Client: The target is 8-oxo-dGTP diphosphatase from Spirochaetota: MNINSKVRYISAGLLIKDRKVLVALRKEKLWEFPGGKLESDENNESALIREFQEEMSIAVKPVEEVASVEIDNNDNSVDIFIFILVTGDPAGIQLKVHSEYKFVSIDELRNLELCVPDKILINDNVEALKKYID

The starting minibinder is: QPPPLPEPELARRNREVAAEARKQVRQIVREARARGEKRPFRGRVDVTAEDGVAEVGYAYDPKTNVAWIWQ

This is the structural model for those sequences.
Amino acid sequence: MNINSKVRYISAGLLIKDRKVLVALRKEKLWEFPGGKLESDENNESALIREFQEEMSIAVKPVEEVASVEIDNNDNSVDIFIFILVTGDPAGIQLKVHSEYKFVSIDELRNLELCVPDKILINDNVEALKKYID
Amino acid sequence: QPPPLPEPELARRNREVAAEARKQVRQIVREARARGEKRPFRGRVDVTAEDGVAEVGYAYDPKTNVAWIWQ
Repeated sequence: MNINSKVRYISAGLLIKDRKVLVALRKEKLWEFPGGKLESDENNESALIREFQEEMSIAVKPVEEVASVEIDNNDNSVDIFIFILVTGDPAGIQLKVHSEYKFVSIDELRNLELCVPDKILINDNVEALKKYID
Repeated sequence: QPPPLPEPELARRNREVAAEARKQVRQIVREARARGEKRPFRGRVDVTAEDGVAEVGYAYDPKTNVAWIWQ
């Protein structure tokens, strides 16, 4: 009857251009929405501004939370991914950690090898995503 | 001697309580961050379960952005 868990919050950004969303390829050969853990004194928005600058060399403007996904790990820990719509100009993207990026539709997302939280986002939130992505 | 509660029902009840507690704590954390809370804090939430109300404890540290949940 133990309900003990450790909960961590992670922010990821949905950068939309022409009704397609930015995905980036990790070194592990899985696609993801860019983001990361909050640092001290950050909120979800300031973390995304920093992460997009660090990882992709662009400025973004957070707009609103679209959805969240929980990942239940094997060690009584839970990661909560918070997916936030962001705007920005992708013309200046310079990758610092990812090997590749592209803008994709929902159908293209379903055919990608996505990281688990991103795959769950797509599977469970398609109607919310269709407001922004074709 | 009567048997203990069936494991699948108890496990399901515990998963549902934990999930609802995490949902409630996430809202508490979101509101605390929106008002700029910088200090660790703790509290309790009540979760309605099929066998009554469960009281679940939590703690949150803004510096690490980690919450702890227990009963």

Consultant: All structures and outcomes here are computed predictions, untested by experiment.

Client: What do V25W and R26N do?

Consultant: In the binder's first helix, Val25 grazes the target's Tyr9, while Arg26 packs against that ring and forms a salt bridge with the target's Glu65. Predicted affinity decreases, and the variant has no reliable pose. Asparagine gives up arginine's charge and reach, and tryptophan may crowd the site, but their effects can't be separated.

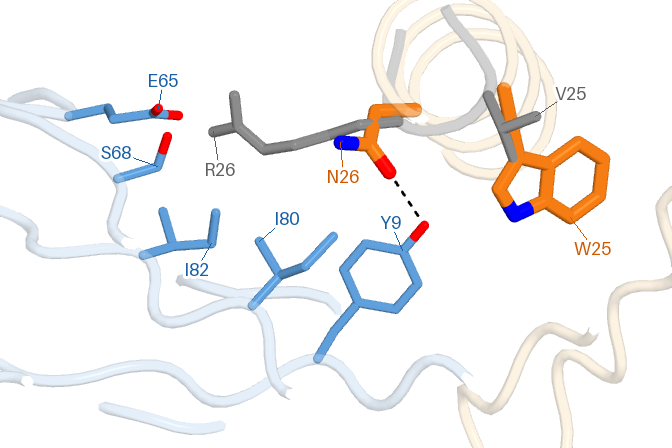
R26N and V25W near the target's Tyr9 and Glu65, with old side chains gray, new ones orange and target residues blue. Throughout, dashed lines are the polar contacts of just the one model drawn; the text follows the consensus of the predictions, so the two can differ.

Client: How about A67L with W68Y?

Consultant: Both sit in the binder's third strand, where Ala67 pairs backbone to backbone with the target's Val7 and Trp68 rests on the target's Lys6. This variant is predicted to bind worse, and its placement is uncertain. Leucine may be too bulky, or tyrosine may cover the lysine less well.

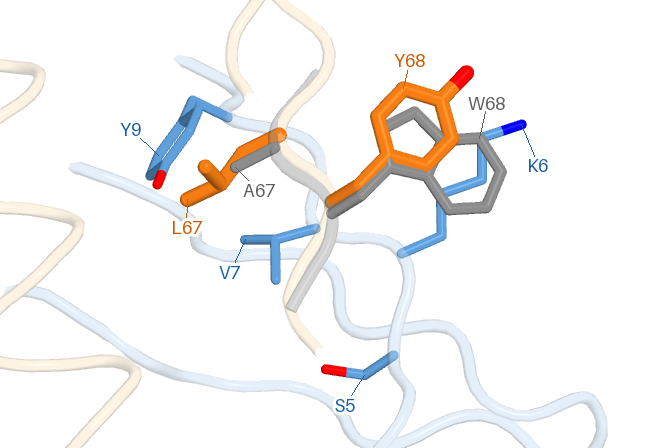
A67L and W68Y overlaid on the parent's pose, near the target's Lys6 and Val7.

Client: And K63E?

Consultant: The binder's Lys63, in a loop, only brushes the target's Ser40. Reversing its charge is expected to hurt badly, leaving no dependable pose. So light a contact explains little, though the target's acidic Glu39, Asp41 and Glu42 could repel a glutamate.

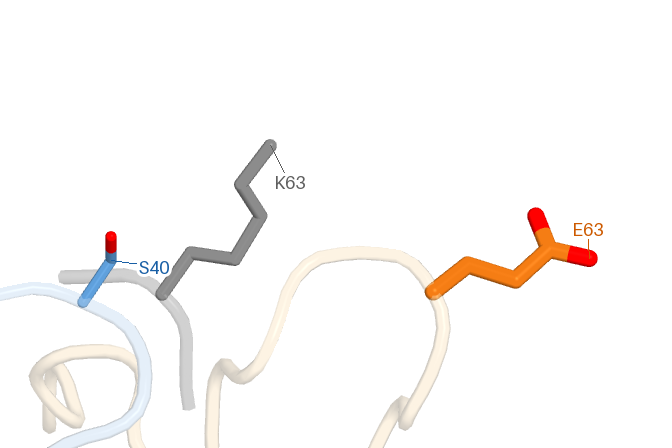
K63E overlaid on the parent's pose, beside the target's Ser40.

Client: What happens with N14P?

Consultant: Asn14, in the binder's first helix, lightly touches the target's Met1, Asn2 and Ile3. Predicted affinity decreases sharply, and the binder finds no clear position. Proline lacks the backbone NH a helix needs, so it probably distorts the binder itself.

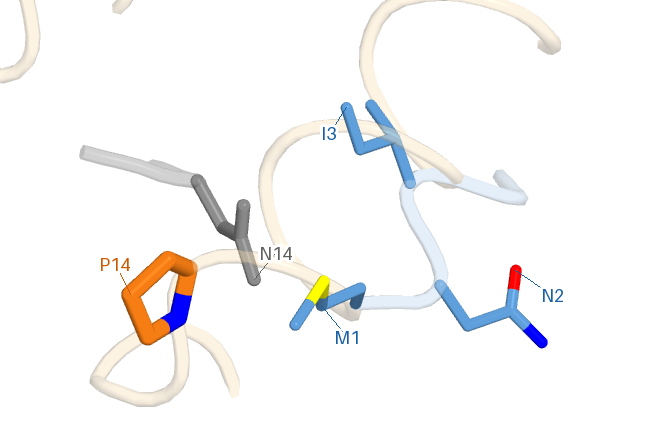
N14P overlaid on the parent's pose, near the target's Met1, Asn2 and Ile3.

Client: What about V25G, R30Y and A67E together?

Consultant: The binder's Val25 skims the target's Tyr9, Arg30 forms a salt bridge with the target's Glu65, and Ala67 pairs with the target's Val7. The variant is predicted to bind far worse, with no trustworthy pose. Glycine could loosen the helix, tyrosine can't make the salt bridge, and glutamate brings charge beside a hydrophobic residue. Any of these might be responsible.

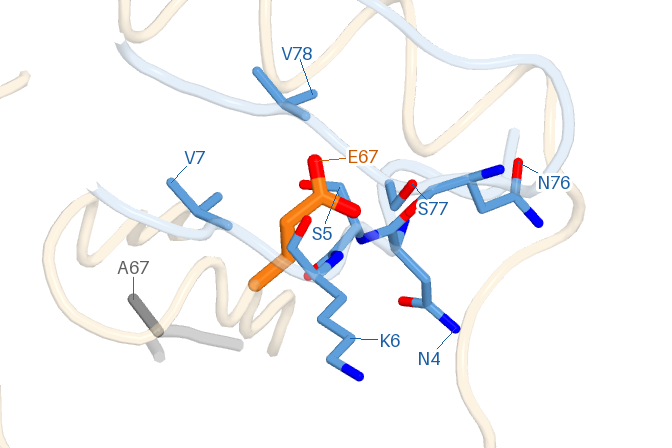
A67E overlaid on the parent's pose, near the target's Ser5, Lys6 and Val7.

Client: Suppose we combine N14D, R35N and A67L.

Consultant: On the binder, Asn14 grazes the target's N-terminus, Arg35 has no lasting contact, and Ala67 pairs with the target's Val7. The combination is expected to hurt, and its pose is unresolved. A second setback involving Leu67 suggests limited room there, although that mutation never appears alone.

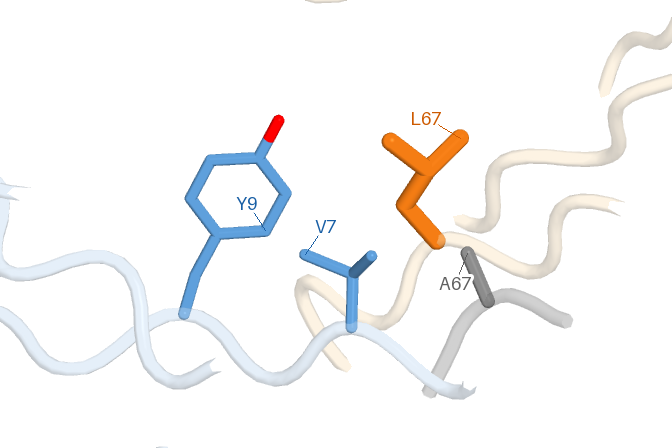
A67L beside the target's Val7 and Tyr9.

Client: How do R26Y and I69F fare?

Consultant: The binder's Arg26 contacts the target's Tyr9 and Glu65, while Ile69 pairs with the backbone of the target's Ser5 and packs on its Val7. Predicted affinity increases, and this variant becomes the parent sequence. Tyr26 packs against the target's Tyr9, Glu65 and Ile82, replacing the salt bridge to Glu65 with a hydrogen bond. Phe69 keeps isoleucine's contacts. Tyrosine plausibly suits this patch by combining a broad ring with a polar tip, but the gain belongs to the pair.

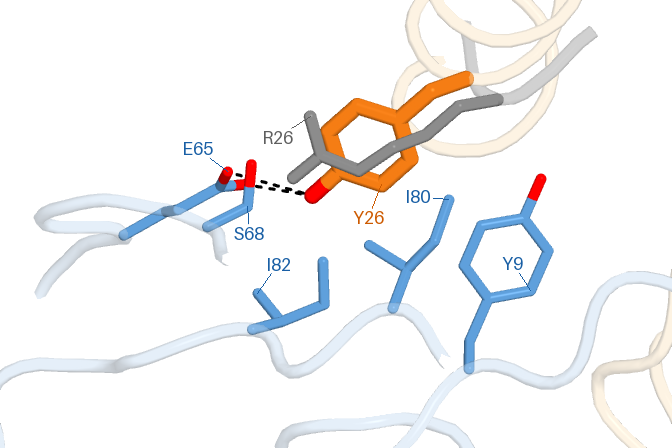
R26Y among the target's Tyr9, Glu65 and Ile82.

Client: What does K63E do in this parent sequence?

Consultant: The binder's Lys63 still just skirts the target's Ser40. The variant is predicted to bind worse. Glu63 touches Ser40 as lightly, but contacts shift elsewhere: the target's Ile3 loses the binder's Asn14, Val17 and Val56, while binder residues 68 to 70 gain contacts with the target's N-terminus. Both results fit an acid being unwelcome beside the acidic loop.

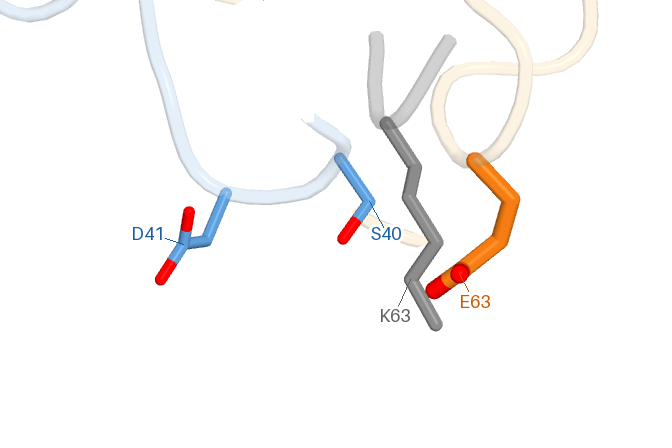
K63E near the target's Ser40 and Asp41.

Client: And A34D?

Consultant: Ala34, in the binder's first helix, has no steady partner on the target. Predicted affinity is essentially unchanged, so the parent sequence stays. Asp34 hydrogen-bonds to the target's Asn43 but sits near the like charge of its Glu45, and the binder's Asn14, Val17 and Val56 lose the target's Ile3. Gains and losses may cancel.

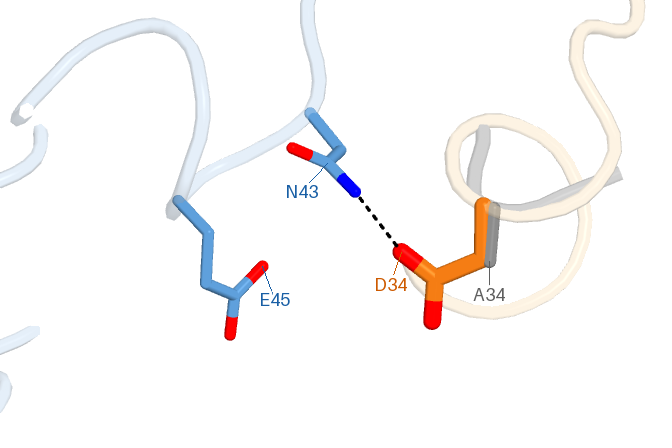
A34D near the target's Asn43 and Glu45, with the old binder overlaid on the new pose.

Client: What comes of R30M?

Consultant: The binder's Arg30 forms a salt bridge with the target's Glu65. Replacing it is expected to hurt. Met30 packs on the target's Tyr9 instead, and the binder's Asn14 and Gln71 lose contacts near the target's N-terminus. The new packing apparently can't repay the lost charge pair.

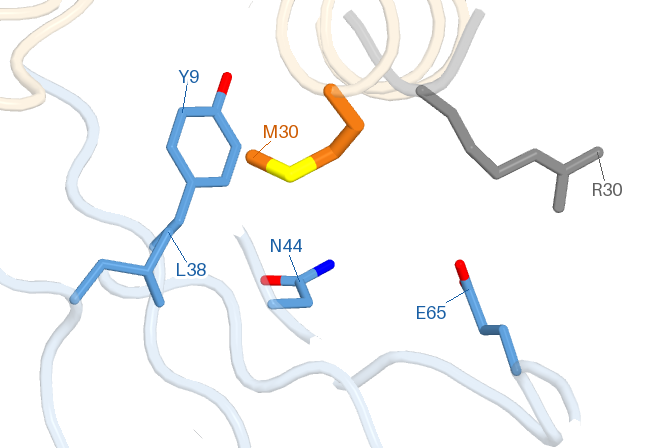
R30M near the target's Tyr9 and Glu65.

Client: How about A18V, N65V and W70Y?

Consultant: The binder's Ala18 packs on the target's Ile3, and Trp70 grazes the target's Ile3 and Asn4. Asn65, in the binder's third strand, lies against the target's Tyr9 and Leu38 and hydrogen-bonds to the Tyr9 backbone. Predicted affinity decreases steeply, and no convincing pose emerges. Valine's side chain can't make that hydrogen bond, a plausible cause, though the other mutations may contribute.

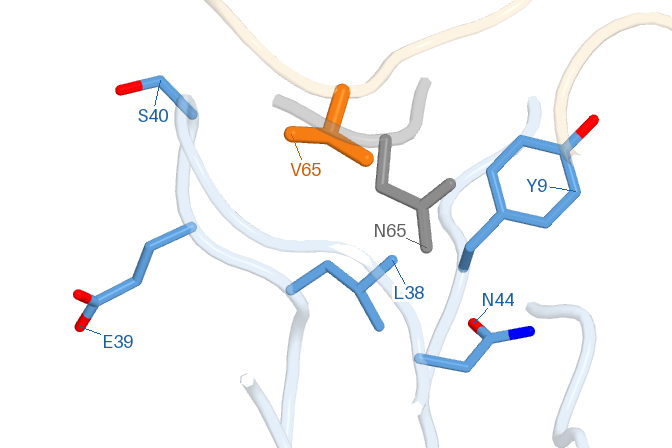
N65V near the target's Tyr9 and Leu38.

Client: What about E16A, A67S and F69I?

Consultant: The binder's Glu16 has no stable target contact. Ala67 pairs with the target's Val7 and packs on its Tyr9, while Phe69 pairs with the target's Ser5 and packs on its Val7. This variant is predicted to bind better and becomes the parent sequence.

Ser67 keeps alanine's contacts and adds a hydrogen bond to the target's Tyr9, which the binder's Val29 now packs against too. Ile69 retains the backbone pairing without the Val7 packing, and Ala16 stays out of contact. A small hydroxyl-bearing residue at 67 is an attractive explanation, but it isn't isolated.

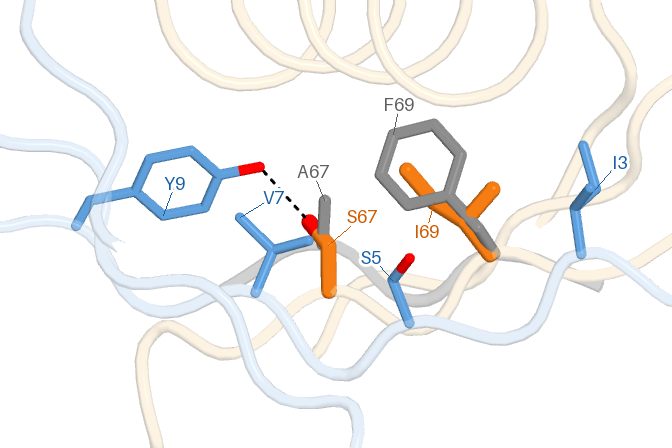
A67S and F69I along the target's Ser5, Val7 and Tyr9.

Client: What does W68F do on its own?

Consultant: The binder's Trp68 lies against the target's Lys6. Phenylalanine is expected to hurt greatly, and the pose becomes unreliable. Tryptophan's larger ring system probably covers the lysine better or supports the binder's fold, which also fits the earlier Tyr68 variant.

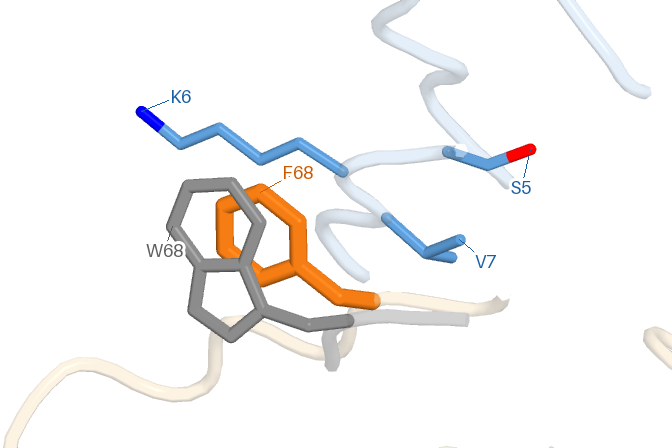
W68F overlaid on the parent's pose, beside the target's Lys6.

Client: And V66F?

Consultant: Val66, in the same binder strand, also packs on the target's Lys6. Here predicted affinity decreases. Phe66 reaches the target's Arg8 as well as Lys6, but the salt bridge between the binder's Lys38 and the target's Asp41 disappears. The ring may nudge the binder out of position, and valine's branched side chain is well suited to a strand.

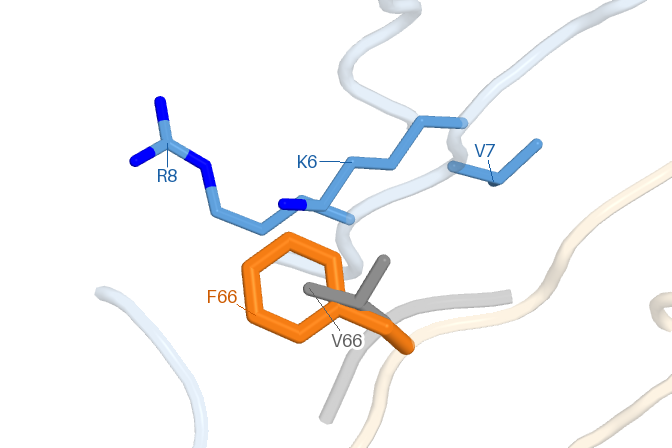
V66F beside the target's Lys6 and Arg8.

Client: How does A34D fare in the current parent sequence?

Consultant: The binder's Ala34 still lacks a steady target contact. This time the variant is predicted to bind far better, and it becomes the parent sequence. Asp34 again hydrogen-bonds to the target's Asn43 despite the nearby Glu45, and the binder's Arg33 gains a hydrogen bond to the backbone of the target's Ser40. The earlier losses at the target's Ile3 don't recur. Aspartate may help seat the helix against this loop, with a benefit that depends on the rest of the binder.

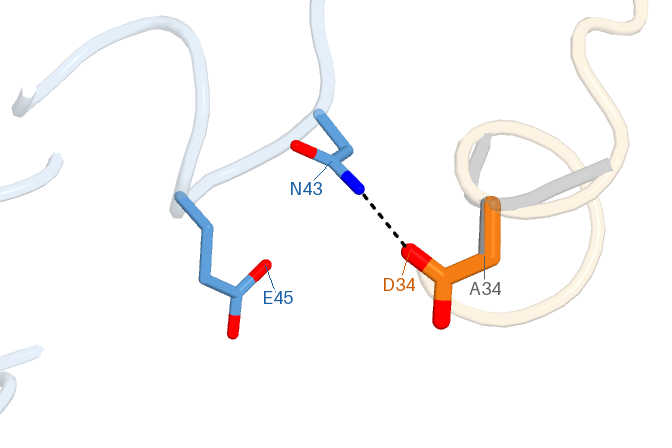
A34D beside the target's Asn43 and Glu45.

Client: What happens with S67Y and I69Y?

Consultant: The binder's Ser67 pairs with the target's Val7 and hydrogen-bonds to its Tyr9, while Ile69 pairs with the target's Ser5. Predicted affinity decreases greatly. Both tyrosines keep the backbone pairing and pack on Val7, but the hydrogen bond to Tyr9 goes. The binder's Arg22 shifts its packing from the target's Glu70 and Val78 to Ile80, and Tyr26 loses its hydrogen bond to the target's Glu65. The added bulk seems to displace the helix.

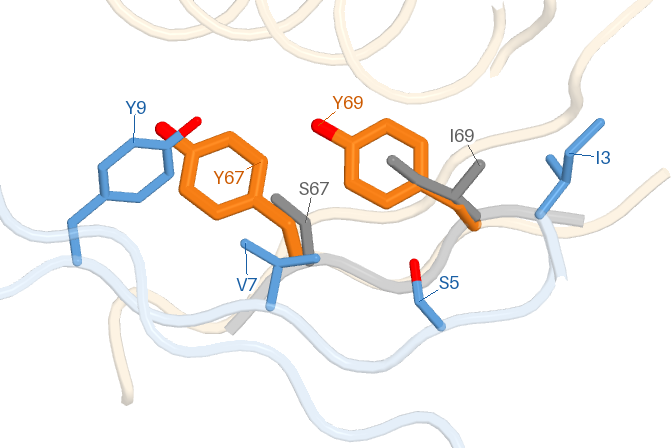
S67Y and I69Y along the target's Ser5, Val7 and Tyr9.

Client: And S67P?

Consultant: The binder's Ser67 holds the target's Val7 by its backbone and Tyr9 by packing and a hydrogen bond. Proline is expected to hurt. It packs on both residues and keeps a backbone bond to Val7, but loses the bond to Tyr9. The binder's Pro62 and Lys63 gain bonds to the target's acidic loop, while Arg33 loses the target's Leu38 and Glu39. Having neither a hydroxyl nor a backbone NH probably makes proline a poorer fit.

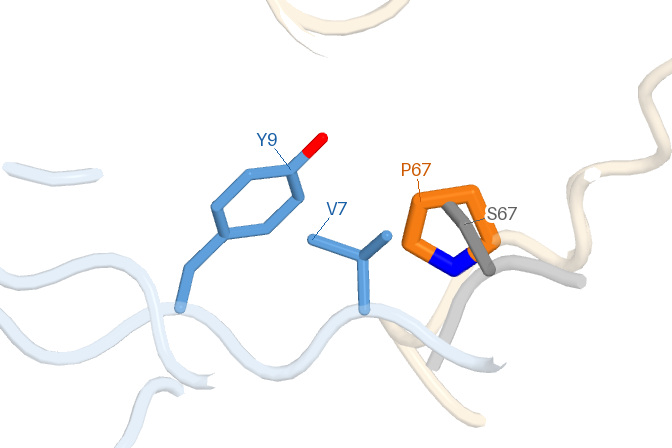
S67P beside the target's Val7 and Tyr9.

Client: What about V66M with I69V?

Consultant: The binder's Val66 rests on the target's Lys6, and Ile69 pairs with the target's Ser5. The variant is predicted to bind worse. Val69 keeps the pairing and Met66 extends to the target's Arg8, but the binder's Arg33 loses its bond to the target's Ser40. As with Phe66, reaching Arg8 coincides with a lost loop contact, though either mutation could be responsible.

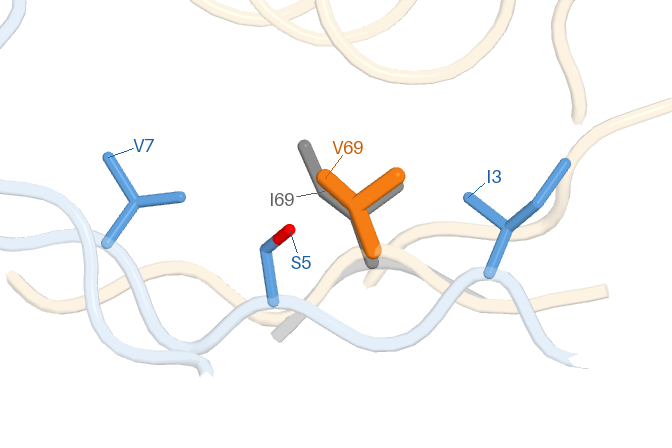
I69V near the target's Ile3, Ser5 and Val7.

Client: Which design comes out best overall?

Consultant: The one carrying E16A, R26Y, A34D and A67S, with position 69 back to isoleucine. It is predicted to bind far better than the starting design, with a confidently modelled interface.

Its sequence is: QPPPLPEPELARRNRAVAAEARKQVYQIVREARDRGEKRPFRGRVDVTAEDGVAEVGYAYDPKTNVSWIWQ

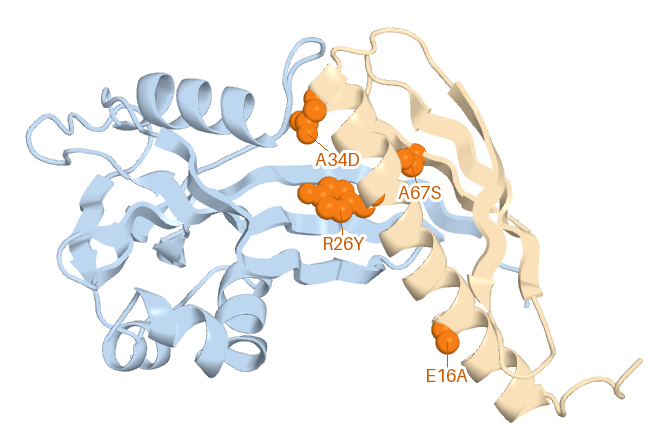
The final complex, with the target pale blue, the binder pale orange and side chains that differ from the start as orange spheres.

Client: So what does this target want from a binder?

Consultant: The predictions favor a binder strand paired with the target's backbone at Ser5 and Val7. Along it, they favor Asn65 bonding to the backbone of the target's Tyr9, a small Ser67 bonding to that same residue, and compact Val66 with broad Trp68 against the target's Lys6. Position 69 pairs through its backbone, and isoleucine suffices.

On the binder's helix, they favor Arg22 and Arg30 opposite the target's Glu70 and Glu65, with Tyr26 spanning the target's Tyr9, Glu65 and Ile82. The binder's Val29 and Tyr60 add packing on Tyr9. Arg33 bonds to the backbone of the target's acidic loop and, in the right sequence context, Asp34 to the target's Asn43.

The predictions argue against proline at binder positions 14 or 67, glutamate at 63, losing the positive charge at 30, a smaller ring at 68, and bulky side chains at 66 or 67, even when they add contacts.